Biochemist: A tryptophan on a beta strand, with other aromatic rings beside it, marks this site on Cold shock protein 1 from Thermoflexus.

The target sequence is: MPFADKLLTCEKCGRPFVFTVTEQRRMVEAGQPLVEPTMCPRCRAEAAKPRRKLEPGQVYEGRVKWFNPEKGYGFIRCEDGTEIFFHRTGIARPGLILEANQPVTFEVEITPKGPQAVRVTPVPHPATSLPESEHSATSAG

The starting minibinder, 92 residues long, is: SEEELQYLAGRLEQRFKDFAKRRGYSDRDAEELFDIFYEVISEDGVTEEELRTFITMPDDQFRSAAMFIVTDPLTPPELRRRFQEILRRRQQ

Structural biologist: Every structure and outcome here is a prediction, with no binding measurements behind it. That tryptophan is target W66, and binder helix 3 lies against it. Helix 4 covers target Y73 and F85, while helix 1 reaches target E11.

Biochemist: Binder E50 touches target W66, hydrogen-bonds to N68 and forms a salt bridge with K71. Binder R52 hydrogen-bonds to the backbone of target C10 and E11. Where does E50->R + R52->Q stand relative to the start?

Structural biologist: Far behind in predicted binding, with no reliable pose. Arginine probably repels target K71, and glutamine may not reach the backbone that R52 holds. Either could be responsible.

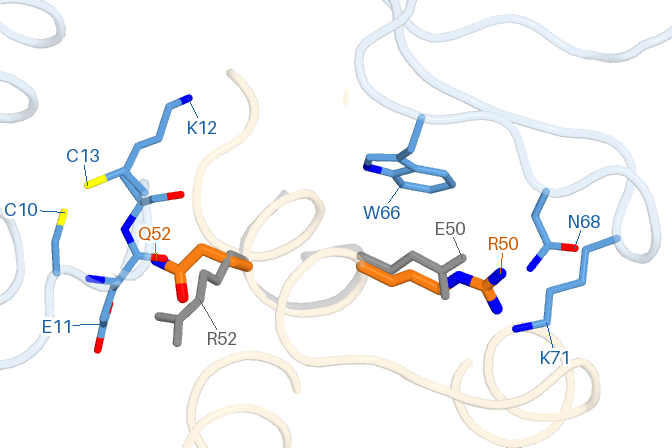
E50->R + R52->Q overlaid on the earlier pose, with old side chains gray, new ones orange, and target residues including C10, E11, W66, N68 and K71 blue. In every panel, a dashed line is a polar contact in that particular model; the text goes by what most predictions agree on, which may be fewer bonds.

Biochemist: Binder L74, in a loop, and Q91, in helix 5, have no stable target contacts. Does L74->R + Q91->N outperform the start?

Structural biologist: Yes, it is predicted to, and it becomes the current lead. R74 hydrogen-bonds to the backbone of target E70, despite lying near the positive target R88. N91 makes no lasting contact, so the new bond is the likelier cause.

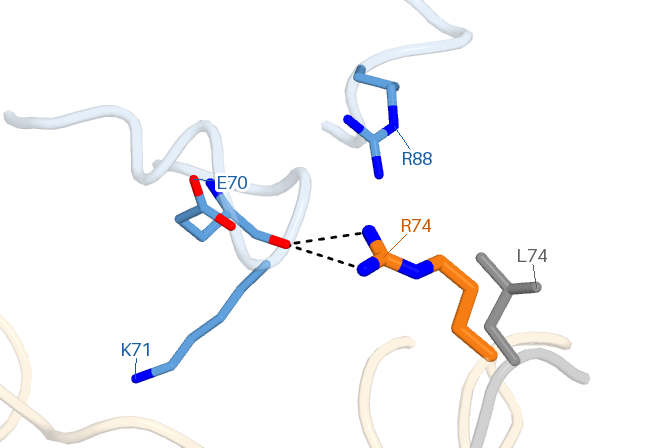
L74->R with target E70, K71 and R88.

Biochemist: Binder loop residue G45 makes a backbone hydrogen bond to target K71, and F54 in helix 3 rests against target W66 and F75. Would G45->S + F54->W hold on more firmly than the current lead?

Structural biologist: No, less firmly, as modelled. S45 keeps the bond, but W54 sits against target Y73 instead. Although binder F68 gains contact with target H87, the larger ring may fit poorly where phenylalanine sat.

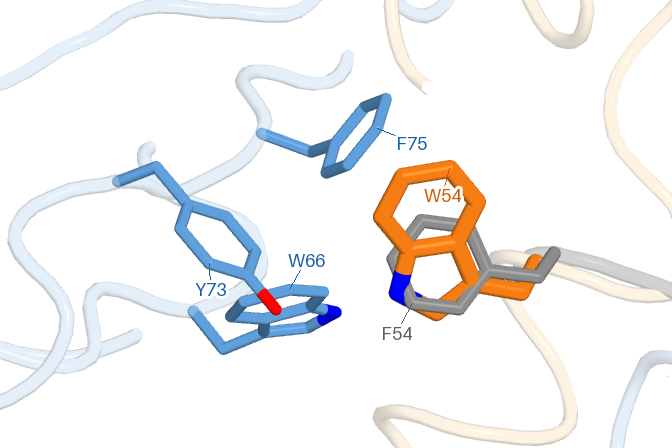
F54->W with target W66, Y73 and F75.

Biochemist: Binder E50 engages target W66, N68 and K71, while R63 in helix 4 only grazes target K113. How does E50->Q + R63->I compare?

Structural biologist: It is predicted to bind worse. I63 still grazes K113, but Q50 keeps only the W66 contact, and binder I41 and G45 lose their backbone bonds to target K71. The glutamate's charge may hold that lysine in place for its other partners.

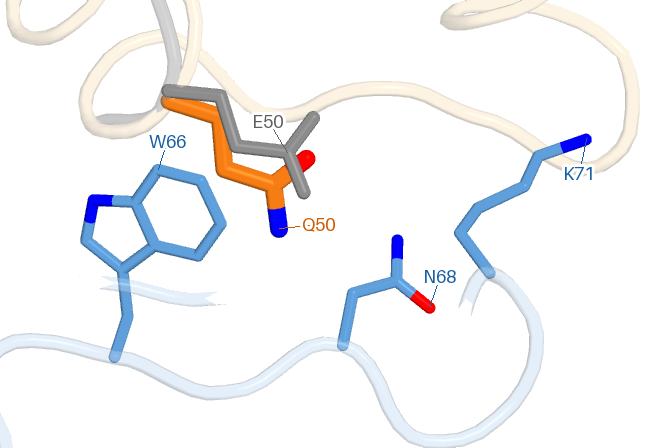
E50->Q with target W66, N68 and K71.

Biochemist: In helix 3, binder R52 bonds to the backbone of target C10, and T56 lies against target E11 and K12. Is R52->L + T56->I better, worse or a tie?

Structural biologist: Far worse by prediction, and no convincing pose emerges. Leucine cannot donate arginine's hydrogen bond, and two greasy side chains probably suit this polar loop badly.

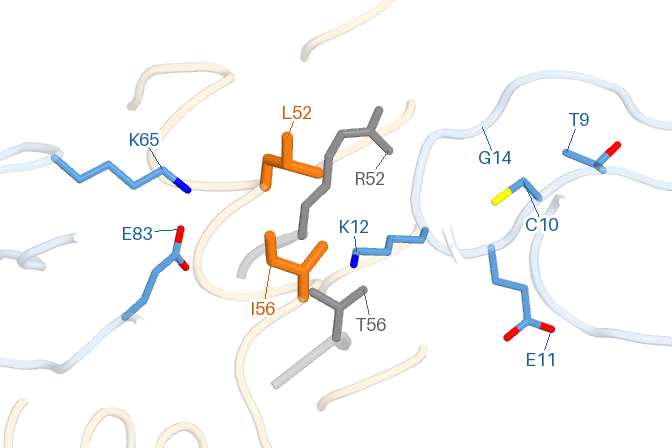
R52->L + T56->I with target C10, E11, K12 and G14.

Biochemist: Binder R11 in helix 1 forms a salt bridge with target E11, which binder I55 in helix 3 just brushes. Does R11->A + I55->F make a weaker binder?

Structural biologist: Yes, it is expected to be weaker. Neither new residue keeps a steady contact, the pose shifts, and binder R52 lets go of target C10, E11 and G14. The salt bridge may steady this edge, though the bulkier F55 could also disturb it.

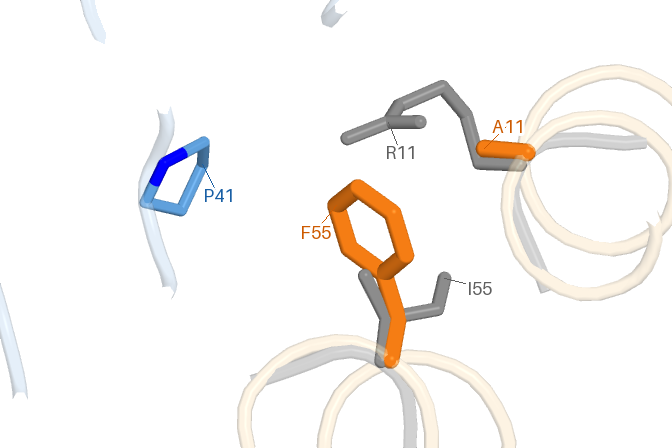
R11->A + I55->F, binders overlaid, with target P41.

Biochemist: In helix 4, binder I69 sits on target Y73 and F85, and R63 skims target K113. Where does R63->I + I69->K stand?

Structural biologist: Far behind the current lead in the predictions. The binder takes a different pose, with neither new residue engaged. I suspect the cost of burying lysine's charge against those rings, since the other design containing I63 suffers less.

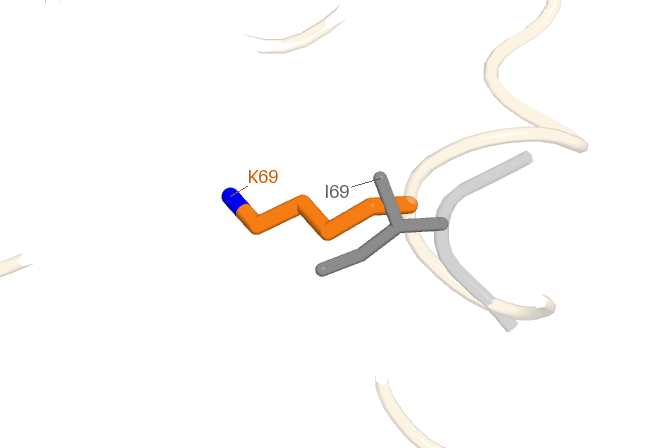
I69->K, with the binders overlaid.

Biochemist: Binder R11 pairs with target E11, and binder E50 with target K71. Does R11->E + E50->M outperform the current lead?

Structural biologist: No, it is predicted to underperform badly, with no dependable placement. One mutation sets an acid opposite an acid and the other removes the lysine's charged partner, so both salt bridges are presumably lost.

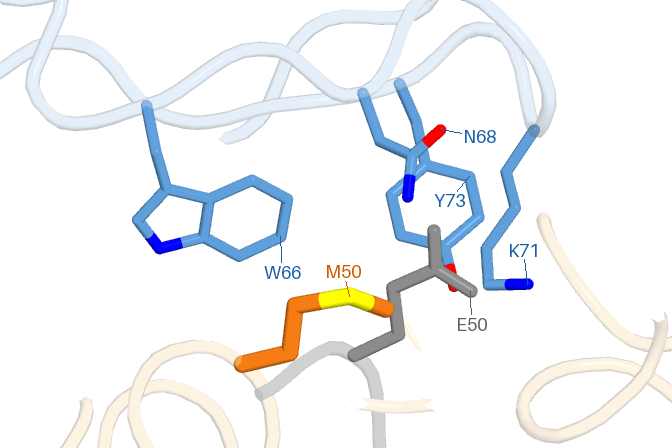
E50->M with target W66, N68, K71 and Y73.

Biochemist: Binder I55 hardly reaches target E11, while I69 covers target Y73 and F85. Would I55->N + I69->W grip more firmly?

Structural biologist: No, far less firmly by computation, and its pose is uncertain. Tryptophan may be too large for that patch, and asparagine may weaken helix 3.

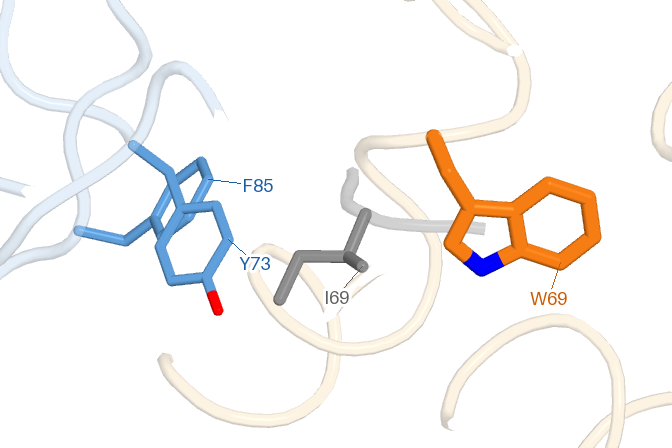
I69->W with target Y73 and F85.

Biochemist: Binder loop residue E43 lightly touches target K71, and I69 has those same aromatic partners. How does E43->W + I69->V compare?

Structural biologist: Its predicted binding is worse. W43 finds no stable partner, while V69 still meets target Y73 and F85. The contacts don't clearly explain the loss; thinner packing or the missing acid near K71 could contribute.

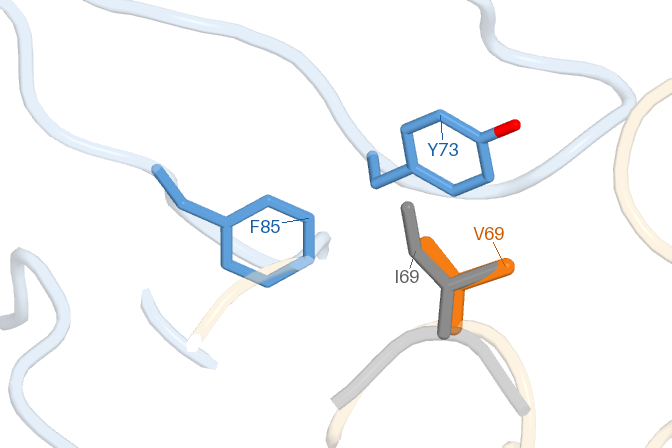
I69->V with target Y73 and F85.

Biochemist: In helix 4, binder Q61 bonds to the backbone of target E83, and A65 just reaches target F75 and F85. Better, worse or a tie for Q61->E + A65->Y?

Structural biologist: Much worse, as modelled. The binder sits differently, and neither residue holds a contact. There may be no room for tyrosine, and glutamate may be repelled by target E83.

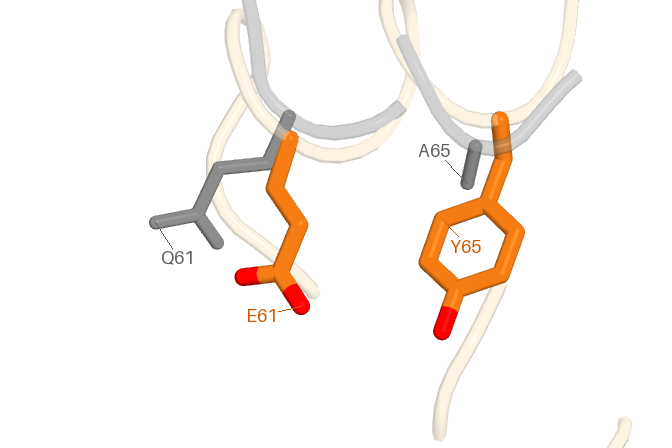
Q61->E + A65->Y, with the binders overlaid.

Biochemist: Binder E50 reaches target W66, N68 and K71, and R63 brushes target K113. Does E50->D + R63->Y weaken binding?

Structural biologist: Yes, the predicted weakening is large. Y63 still brushes K113, but D50 only grazes W66 and loses both polar links. Aspartate keeps the charge and is one carbon shorter, which suggests that reach matters too.

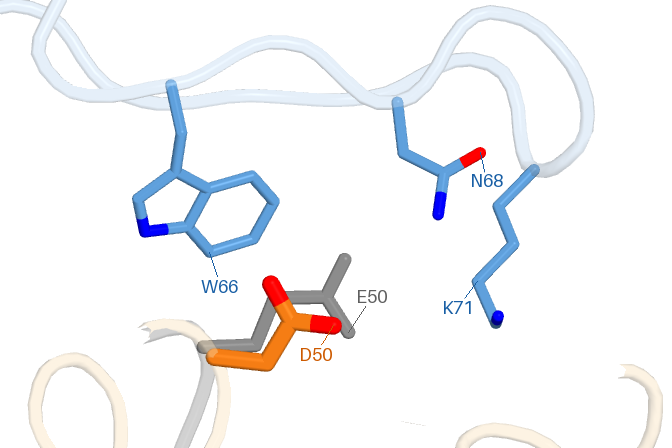
E50->D with target W66, N68 and K71.

Biochemist: Binder R11 bridges to target E11, and Q61 bonds to the backbone of target E83. Where does R11->H + Q61->K stand?

Structural biologist: Far behind, computationally. K61 keeps that bond and adds contact with target I84, but H11 disengages, the pose shifts, and binder R52 loses its hold. The design with R11->A slips similarly, pointing to the missing arginine without clearing K61.

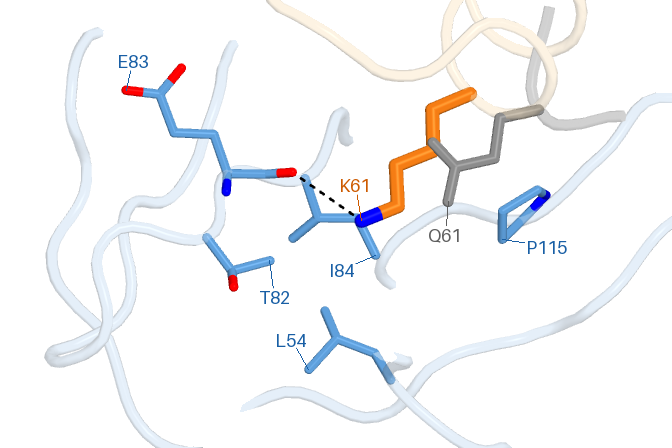
Q61->K with target T82, E83, I84 and P115.

Biochemist: In the loop between helices 3 and 4, binder M57 leans on target F75, and P58 has no regular partner. Does M57->V + P58->E outperform the current lead?

Structural biologist: Yes, by prediction it does, and both mutations are carried forward. V57 touches target F75 and E83, E58 forms a salt bridge with target R51, and binder A65 settles against F75. The charge pair and closer packing may both help.

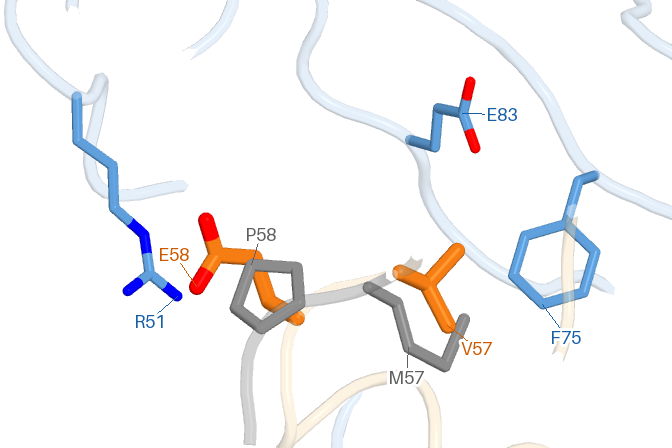
M57->V + P58->E with target R51, F75 and E83.

Biochemist: In helix 4, binder D60 rests on target P115, and M67 on target K113. Would D60->Y + M67->L hold more firmly than this new lead?

Structural biologist: No, the modelled hold is far weaker. Both contacts vanish and the pose shifts, pulling binder R52 off target C10 and K12, and binder F54 off target W66. A bulky ring or a branched leucine may fit this target loop poorly.

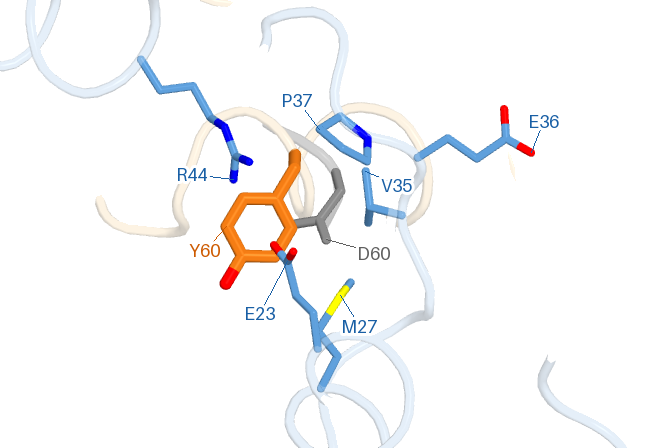
D60->Y, binders overlaid, with target E23, M27, E36 and R44.

Biochemist: Binder E58 pairs with target R51, and R63 now hydrogen-bonds to the backbone of target P112 and K113. How does E58->D + R63->A compare?

Structural biologist: It is predicted to bind comparably, so the current lead stays. D58 keeps the salt bridge, while A63 loses the backbone bonds. Binder F54 and D60 also lose contact with target W66 and P115, respectively. Apparently a shorter acid serves here, and R63 is dispensable.

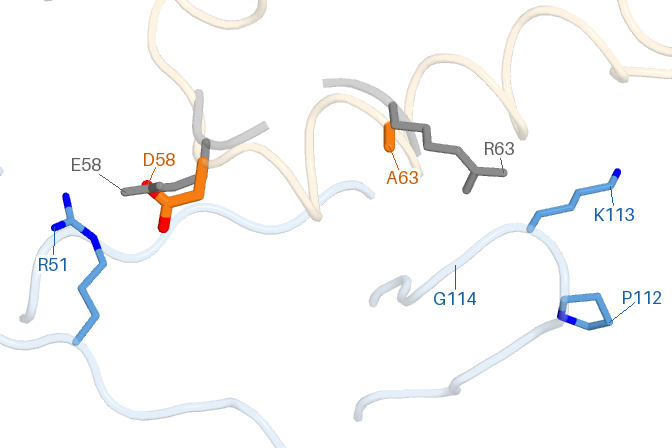
E58->D + R63->A with target R51, P112, K113 and G114.

Biochemist: Binder E58 has that bridge to target R51, while A66 in helix 4 has no steady partner. Is E58->A + A66->M better, worse or a tie?

Structural biologist: Far worse in the prediction, with neither residue engaging the target. Losing the bridge probably hurts, but earlier leads manage without it, so M66 may also disrupt the binder's own packing.

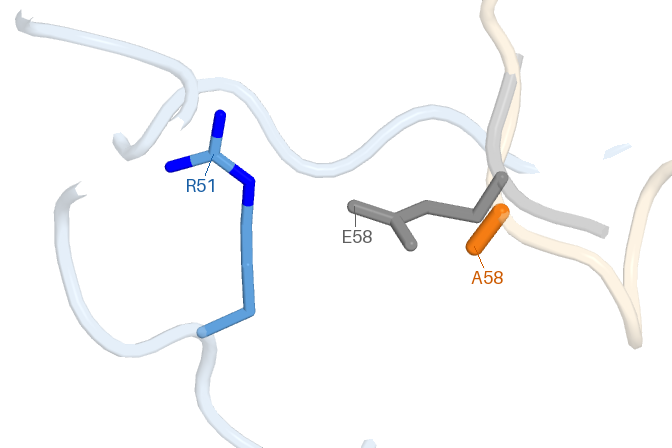
E58->A with target R51.

Biochemist: Binder E4 in helix 1 makes no lasting contact, and R63 bonds to the backbone of target P112 and K113. Does E4->M + R63->Q give a weaker binder?

Structural biologist: Not weaker, just equivalent as predicted, and the current lead is kept. M4 touches target T9, and Q63 retains the K113 bond. Binder S64 gains contact with target F85 while binder A65 loses target F75, so small changes may cancel.

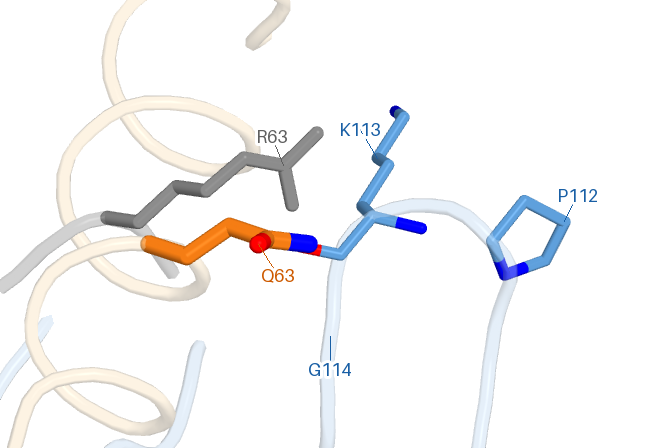
R63->Q with target P112, K113 and G114.

Biochemist: Which design comes out best overall?

Structural biologist: The one carrying M57->V + P58->E + L74->R + Q91->N. It is predicted to bind far better than the start, with a confidently modelled interface.

Its sequence is: SEEELQYLAGRLEQRFKDFAKRRGYSDRDAEELFDIFYEVISEDGVTEEELRTFITVEDDQFRSAAMFIVTDPRTPPELRRRFQEILRRRNQ

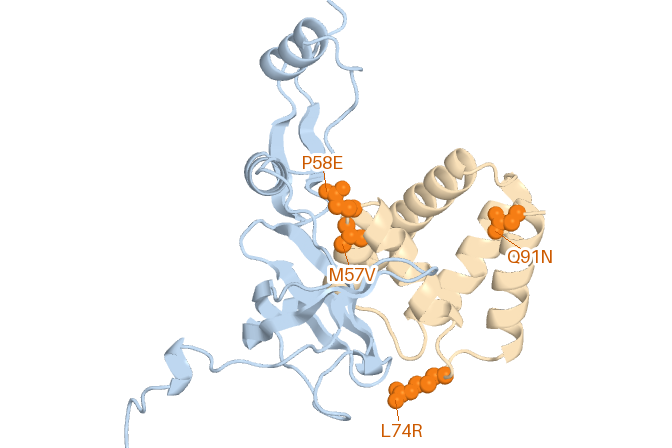
The whole final complex, with the target pale blue, the binder pale orange and the side chains that differ from the start as orange spheres.

Biochemist: So what does this target want from a binder?

Structural biologist: The predictions favor closely fitted packing on its aromatic face, surrounded by complementary charges. Because the mutations come in pairs, each position's role is an inference.

At the center, binder T53 and F54 cover target W66 and F75, with binder V57 alongside. A small A65 and an aliphatic I69 extend the binder's cover over target F85 and Y73.

Around that, the best-supported preference is glutamate at binder position 50, with both the charge and the length to engage target K71 and N68. The predictions also favor arginines at binder positions 11 and 52 for the target's C10 and E11 region, either acid at 58 for target R51, and probably arginine at 74 for the backbone of target E70. Binder position 63 appears more forgiving, accepting alanine or glutamine.

They disfavor removing or reversing those salt bridges, making binder positions 52 and 56 both hydrophobic, putting a charge at 69, and crowding larger rings into 54, 60, 65 or 69.